# Design review: a minibinder against a Patescibacteria (d)CMP kinase

The binder covered a largely helical surface of the (d)CMP kinase from the Patescibacteria group, where exposed aromatic and aliphatic side chains lay among charged residues and neighbouring loops.

Target sequence: MNIPFIRIITVSGRIGAGSTTLARNLAKTLSWKHIEGGEIFWEAVRKKMDLKSHDTHLRPDEEDLVFDQQLKKILEEDSNIILEAKLAGFNAQGVKGIFKILLVCENKKGEDQPQIRIDRLVNREGIIVEEAKKDVIEREKNDLEKWRKLYAAENPNWVYWDKQYYDLVINTYDTNQEEALKIVIQKIKNNSS

Starting binder, 85 residues: MLELPENLTKEELAALLEEVLKEMLDKGEISKEDYEKLVELVQLAAKTITFSELKSIYRHLRKEYPGGSFAKHKKQFDKVLGESD

Here is the predicted structure of the unmutated complex.
């Protein structure tokens, strides 16, 4: 399905906010390819390794740079893609033909709900509780520290889920996946008119 | 046959993938160079991406190596990872 003026839809969110399910549902509905972080990692790292003729390994922290280079390449060159990655919306700033979605999981006071995000990983992705906790809490903290150094001039207040980077924000605390999909479809129809 | 625990950490999944890669090397299904690169890739993935995203690495390995050692273990991996046919 072609959507006027939209080549790629990006889906970002804090770990466990519902990005994977929404991205799958969008890809199915639009008959677009779903690309997620594992596939981006595979392509970026395999390409880097295949170009090295002398068995040289990635330096520490190079994996994030090659990951983001692959993200940017997709954003600039591809079409009919649902691109699910934490940094996809951030990296899509200023790129034409990108519709940027953020998922949050915030109660009515606007407070993020990490326990709900953990429970969703366990129930929807088959991840054990201990691993889901590591991803939601420890990995997010470590990723932010690393990405602030690489991309945000060490700004301690920078987050990749800053709403300014996105065209649409959906709060999955109060919105189920069927409703989220309908909101996106309606919004991209209005945006293309 | 690999023994896969019901509750799998990301480190355990990576270690199991490395065991299959070693089996592939020992059986001549991959070169030593490819083995070393794929092990490094799996180890970097375990440090870099989420558990859900590491499942995509498994799917890519299955696609690239559809026979032999990965095919032998497919049912067990798919069951533990919640993958469908």
């Amino acid at each position: 399905m072609n959507i006027p003026f939209i080549r790629i839809i990006t889906v970002s969110g804090r770990i466990g906010a519902g990005s994977t399910t929404l991205a799958r549902n969008l890809a199915k509905t639009l008959s677009w390819k779903h690309i997620e972080g594992g596939e981006i990692f595979w392509e970026a790292v395999r390409k880097k390794m295949d170009l090295k003729s002398h068995d040289t390994h990635l330096r520490p922290d190079e994996e994030d740079l090659v990951f983001d280079q692959q993200l940017k390449k997709i954003l600039e060159e591809d079409s009919n893609i649902i691109l699910e990655a934490k940094l996809a919306g951030f990296n899509a700033q200023g790129v034409k033909g990108i519709f940027k979605i953020l998922l949050v999981c915030e109660n009515k006071k606007g407070e993020d709900q990490p326990q709900i995000r953990i429970d969703r990983l366990v129930n929807r992705e088959g991840i054990i509780v201990e691993e889901a906790k590591k991803d939601v809490i420890e990995r997010e903290k470590n990723d932010l520290e690393k990405w602030r150094k690489l991309y945000a001039a060490e700004n301690p207040n920078w987050v990749y889920w800053d709403k300014q980077y996105y065209d649409l924000v959906i709060n999955t605390y109060d919105t189920n996946q069927e409703e989220a999909l309908k909101i996106v479809i309606q919004k991209i129809k209005n945006n293309s008119s | 046959m690999l023994e896969l625990p019901e509750n799998l950490t990301k480190e355990e999944l990576a270690a199991l993938l490395e065991e299959v890669l070693k089996e592939m090397l020992d059986k001549g299904e991959i070169s030593k160079e490819d083995y070393e690169k794929l092990v490094e890739l799996v180890q970097l993935a375990a440090k870099t991406i989420t558990f859900s995203e590491l499942k995509s690495i498994y799917r890519h390995l299955r696609k690239e190596y559809p026979g032999g050692s990965f095919a032998k273990h497919k049912k067990q991996f798919d069951k533990v990872l919640g993958e469908s046919d």

At the outset, binder helices 2 and 3 met the target helix bearing F41 and W42. The loop between them, the start of helix 3 and the binder's N-terminal region faced the target stretch from E125 to R139. All structures and binding outcomes here were predicted by computer, and none was measured. Each variant was made from the incumbent, the best design up to that point.

## 1. T9→H

T9→H was predicted to weaken binding greatly and was dropped. The threonine, in the loop before binder helix 1, had only grazed target I128 and E131. The variant could not be placed reliably on the target, and such light contacts did not explain so large a loss.

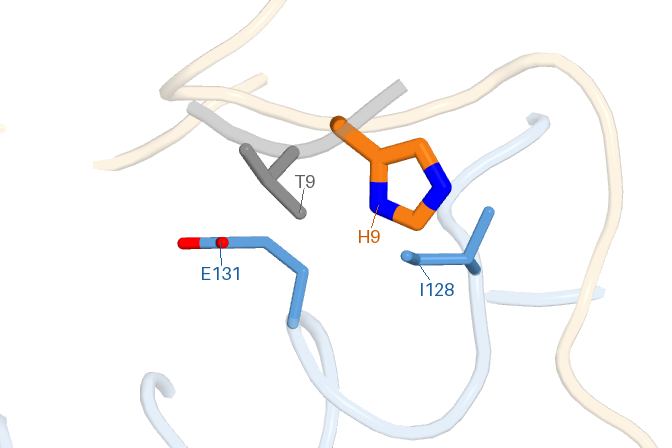
T9→H laid onto the earlier design's pose, with the old side chain gray, the new one orange, and target I128 and E131 blue. Here and below, any dashes link polar atoms that lie close in one sampled model; the text counts only contacts that most of the models share.

## 2. L61→Y

With L61→Y in helix 3, predicted binding weakened, so the starting design stayed. Both side chains rested against target W42. New salt bridges appeared elsewhere, but binder E40 and L41 lost their packing against target H57 and R46, respectively. The larger ring may have shifted how the helices sat.

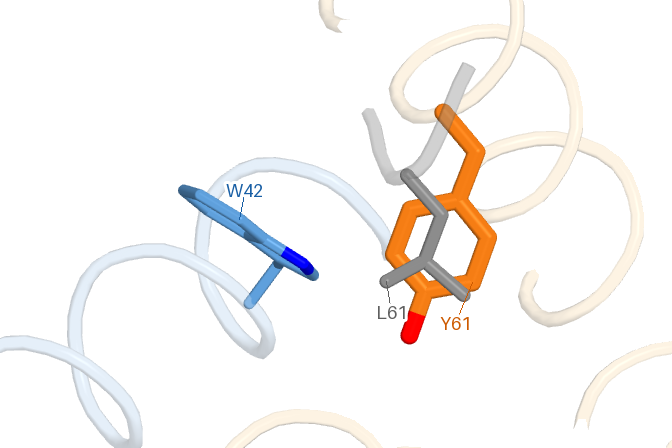
L61→Y beside target W42.

## 3. D34→E and L41→I

Two helix 2 mutations, D34→E and L41→I, were predicted to strengthen binding and gave a new incumbent. Binder D34 had lacked a steady partner, whereas the longer glutamate formed a salt bridge with target K52. Isoleucine kept the leucine's contacts with target W42, V45 and M49 but gave up F41 and R46. Binder K37 also gained hydrogen bonds to the target backbone. Neither mutation could be credited separately.

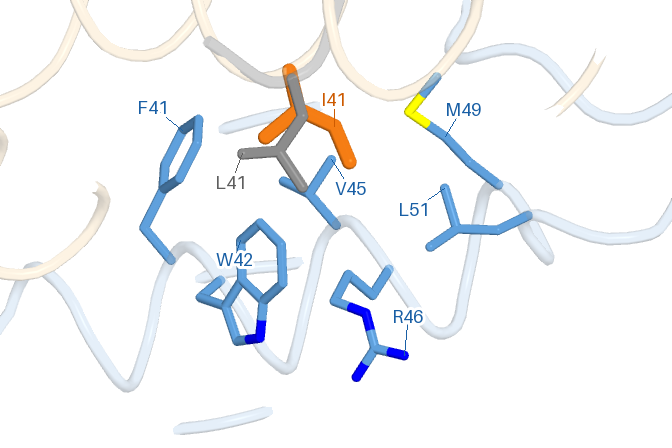
L41→I among target F41, W42, V45, R46 and M49.

## 4. K10→P, K47→E and F51→Y

Combining K10→P, K47→E and F51→Y weakened modelled binding, and none was kept. Proline in helix 1 still touched target E131, but lost the backbone hydrogen bond to it and the salt bridge to target D135. Tyrosine in helix 3 retained only target I127 from the phenylalanine's partners. Binder position 47 kept its backbone hydrogen bond to target R139, so the losses around E131 and D135 seemed the likelier cause.

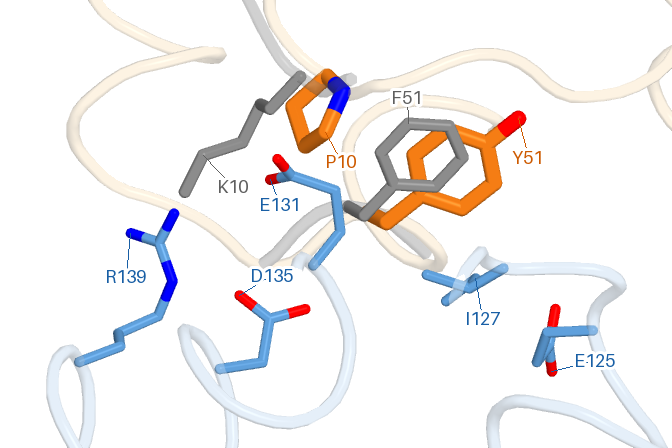
F51→Y and K10→P near target I127, E131 and D135.

## 5. K37→V

K37→V in helix 2 was set aside because it was predicted to weaken binding. The lysine had hydrogen-bonded to the target backbone at M49, D50, S53 and T56. Valine, short and without a side-chain donor, merely leaned on M49. Losing that polar reach probably accounted for the result.

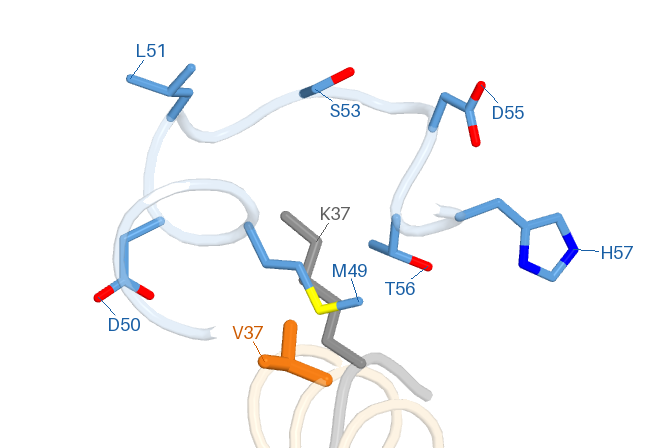
K37→V facing target M49, D50, S53 and T56.

## 6. T48→D and R59→H

Predicted binding weakened sharply with T48→D and R59→H, leaving the incumbent in place. Binder T48, ending helix 2, had lain against target F41 and made a backbone hydrogen bond to target R139. Aspartate lost both and brought its negative charge next to target E63. Binder position 59 had little contact before or after, which suggested that the aspartate was the main problem.

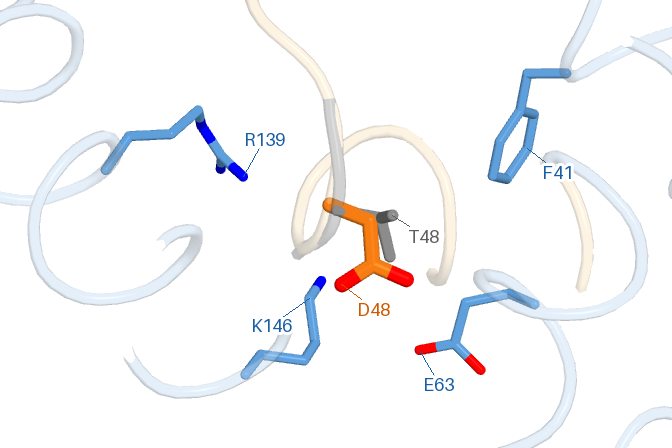
T48→D with target F41, E63, R139 and K146.

## 7. I49→L

I49→L, in the loop between helices 2 and 3, was predicted to strengthen binding and was carried forward. Both isomers packed against target F41, and contacts elsewhere were lost with none gained. Leucine branches farther from the backbone and may have fitted the ring better, but the contacts alone did not explain the gain.

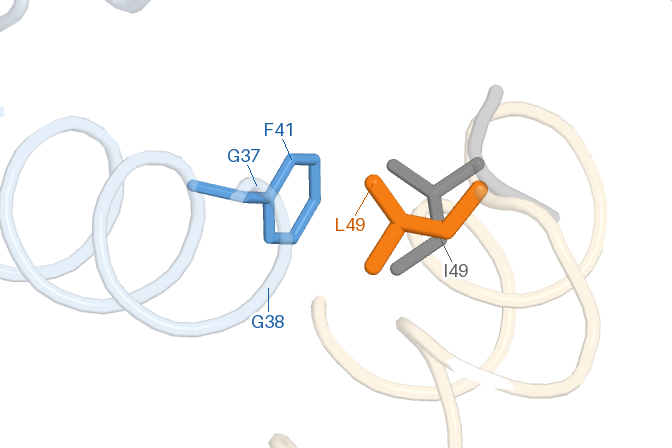
I49→L next to target G37, G38 and F41.

## 8. S56→G

S56→G in helix 3 left predicted binding essentially unchanged, and the incumbent stood. Glycine gave up the serine's hydrogen bond to target E36, while binder I57 gained contact with target G38, and binder L38 with target W42. The added packing may have offset the lost bond.

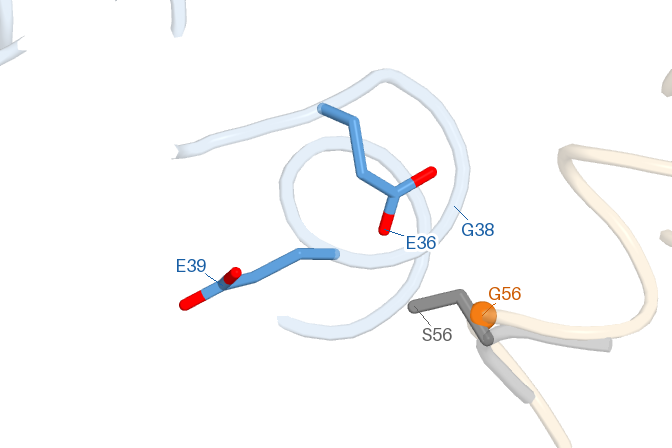
S56→G near target E36, G38 and E39.

## 9. I41→A, S56→G and I57→V

Together, I41→A, S56→G and I57→V strengthened computed binding, and this variant became the incumbent. Alanine kept target W42 and M49 but released V45. Valine touched target G38 and W42, where isoleucine had touched F41 and W42. Binder L38 now reached target W42 and R46, and binder K37 traded backbone hydrogen bonds for a salt bridge with target D50. Smaller side chains may have let both helices settle around the tryptophan, although the glycine alone had brought no gain.

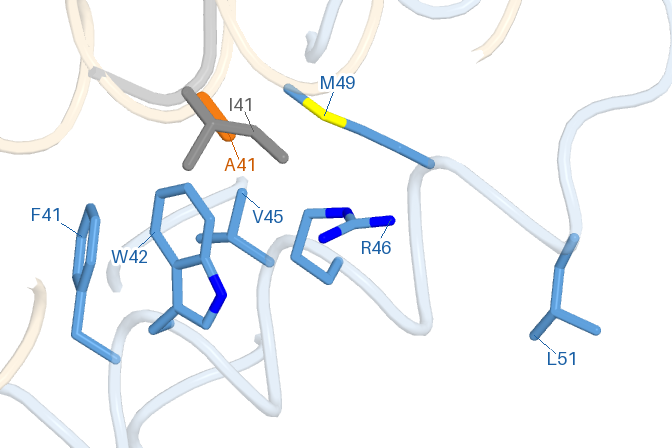
I41→A opposite target W42, V45 and M49.

## 10. L8→M, A41→I and T50→S

The variant carrying L8→M, A41→I and T50→S was predicted to weaken binding and was discarded. Binder position 8 stayed at the fringe of the interface. Isoleucine regained target V45, while binder K37 lost its salt bridge and L38 its contact with target R46. In the loop, serine lacked threonine's methyl group and no longer reached target I15. Any of these losses could have contributed.

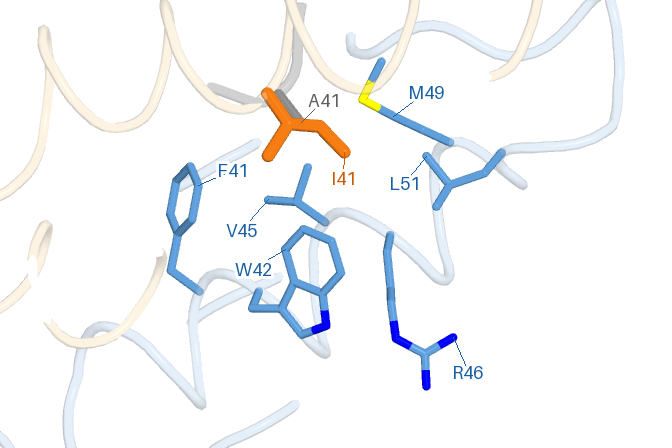
A41→I with target W42, V45, R46, M49 and L51.

## 11. A41→I and K47→R

Pairing A41→I with K47→R made no appreciable difference to predicted binding, so neither was adopted. Isoleucine added contacts with target V45 and R46, binder K37 again lost its salt bridge, and arginine preserved the backbone hydrogen bond to target R139. Unless the arginine masked a cost, binder position 41 tolerated either residue, which cast suspicion on T50→S in variant 10.

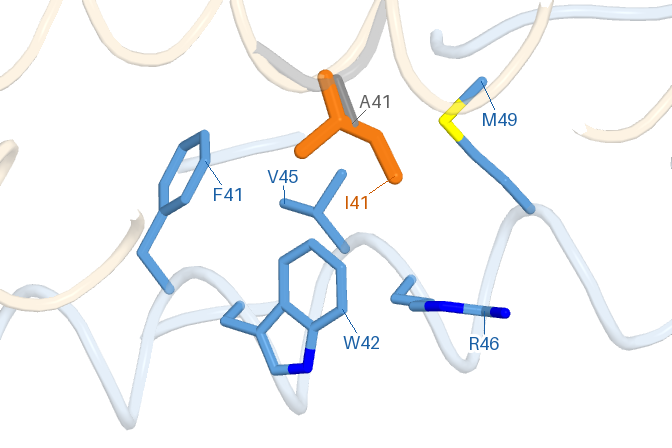
A41→I beside target F41, W42, V45, R46 and M49.

## 12. E11→D, L61→K and E64→D

E11→D, L61→K and E64→D were predicted to weaken binding severely and were not retained. In helix 3, binder E64 had formed a hydrogen bond with target W42 and a salt bridge with target R46, and the shorter aspartate held neither. Lysine still touched the tryptophan but put a charge where leucine had been nonpolar. Binder position 11 lost only a close approach to the like-charged target E131, so the helix 3 mutations were the more plausible cause.

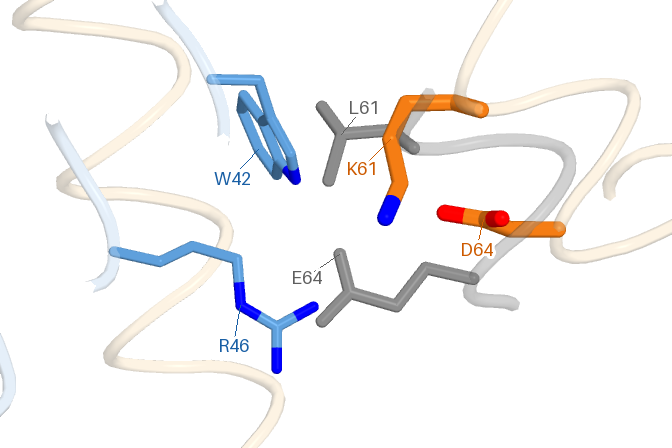
E64→D and L61→K facing target W42 and R46.

## 13. N7→K and V80→I

Modelled binding weakened with N7→K and V80→I, and the incumbent remained. The asparagine, in the N-terminal loop, had touched only target I128, whereas lysine also reached V122, G126 and I127. Isoleucine in helix 4 just brushed the target. These additions did not explain the outcome, though losses elsewhere, including binder T9 against target E131, may have outweighed them.

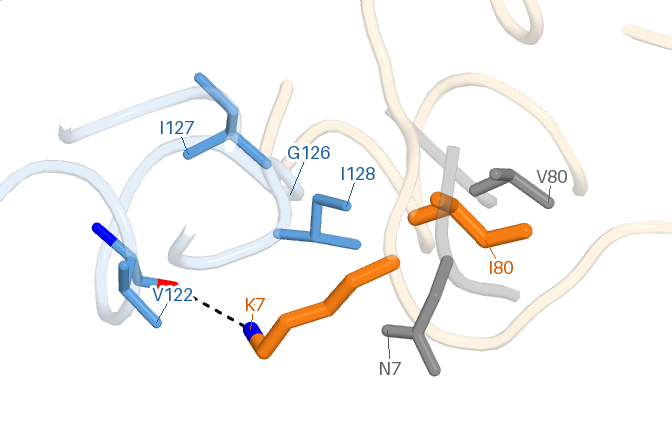
N7→K and V80→I near target V122, G126, I127 and I128.

## 14. F51→K

F51→K was predicted to weaken binding by a wide margin and was rejected. At the start of helix 3, the phenylalanine had lain against target I127 and E131, with a backbone hydrogen bond to target D135. Lysine kept none of this, and binder K10 lost its salt bridge to D135 too. The ring appeared to anchor this side of the interface in a way that a flexible, charged chain could not.

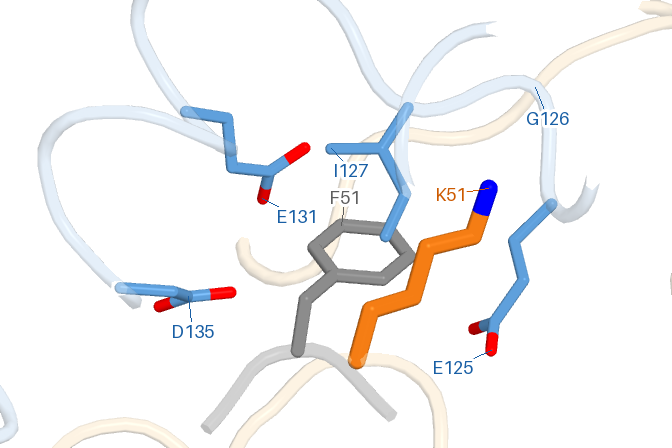
F51→K among target E125, I127, E131 and D135.

## 15. T48→D, T50→K and E64→Y

Much weaker binding was predicted for T48→D, T50→K and E64→Y, and none was carried forward. The original residues had engaged target F41 and R139, I15 and D135, and W42 and R46, respectively. No dependable bound arrangement emerged, so new contacts could not be assessed. T48→D had also featured in the large loss of variant 6, but was never tested alone.

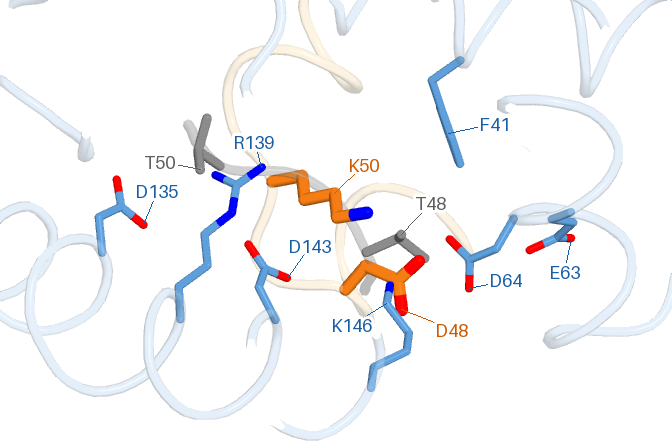
T50→K and T48→D with target F41, E63, D135 and R139.

## The final design

Variant 9 was the best overall, with predicted binding far stronger than that of the starting design. Its accumulated mutations were D34→E, L41→A, I49→L, S56→G and I57→V.

Final sequence: MLELPENLTKEELAALLEEVLKEMLDKGEISKEEYEKLVEAVQLAAKTLTFSELKGVYRHLRKEYPGGSFAKHKKQFDKVLGESD

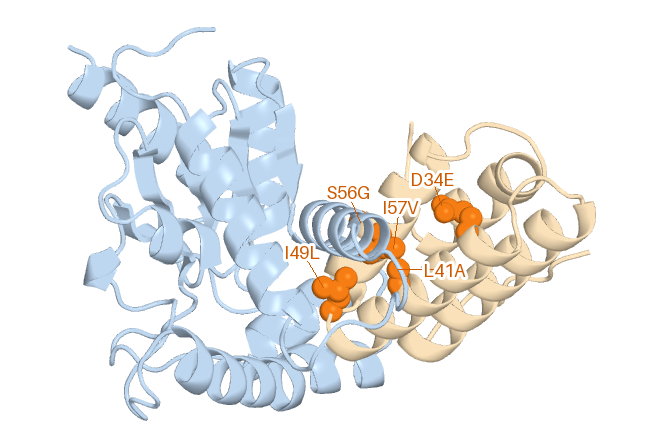
The whole final complex, with the target pale blue, the binder pale orange, and side chains that differ from the start as orange spheres.

## What this target wanted from a binder

The predictions favored aliphatic packing around target F41 and W42. Leucine outperformed isoleucine at binder position 49 and tyrosine at 61. Small residues at binder positions 41, 56 and 57 helped as a set, though 41 appeared to accept isoleucine too. On the other side, the favored arrangement placed binder F51 against target I127 and E131, with binder K10 and T50 at target D135.

Around the edge, the predictions favored long polar side chains: binder K37 near target D50 and, on less direct evidence, binder E64 at target W42 and R46.

Single mutations argued against binder H9, V37, K51 and Y61. Combined mutations cautioned against an acid at binder position 48, beside target E63, and against pairing a charge at binder position 61 with a shorter acid at 64. Extra contacts alone were a poor guide to predicted binding.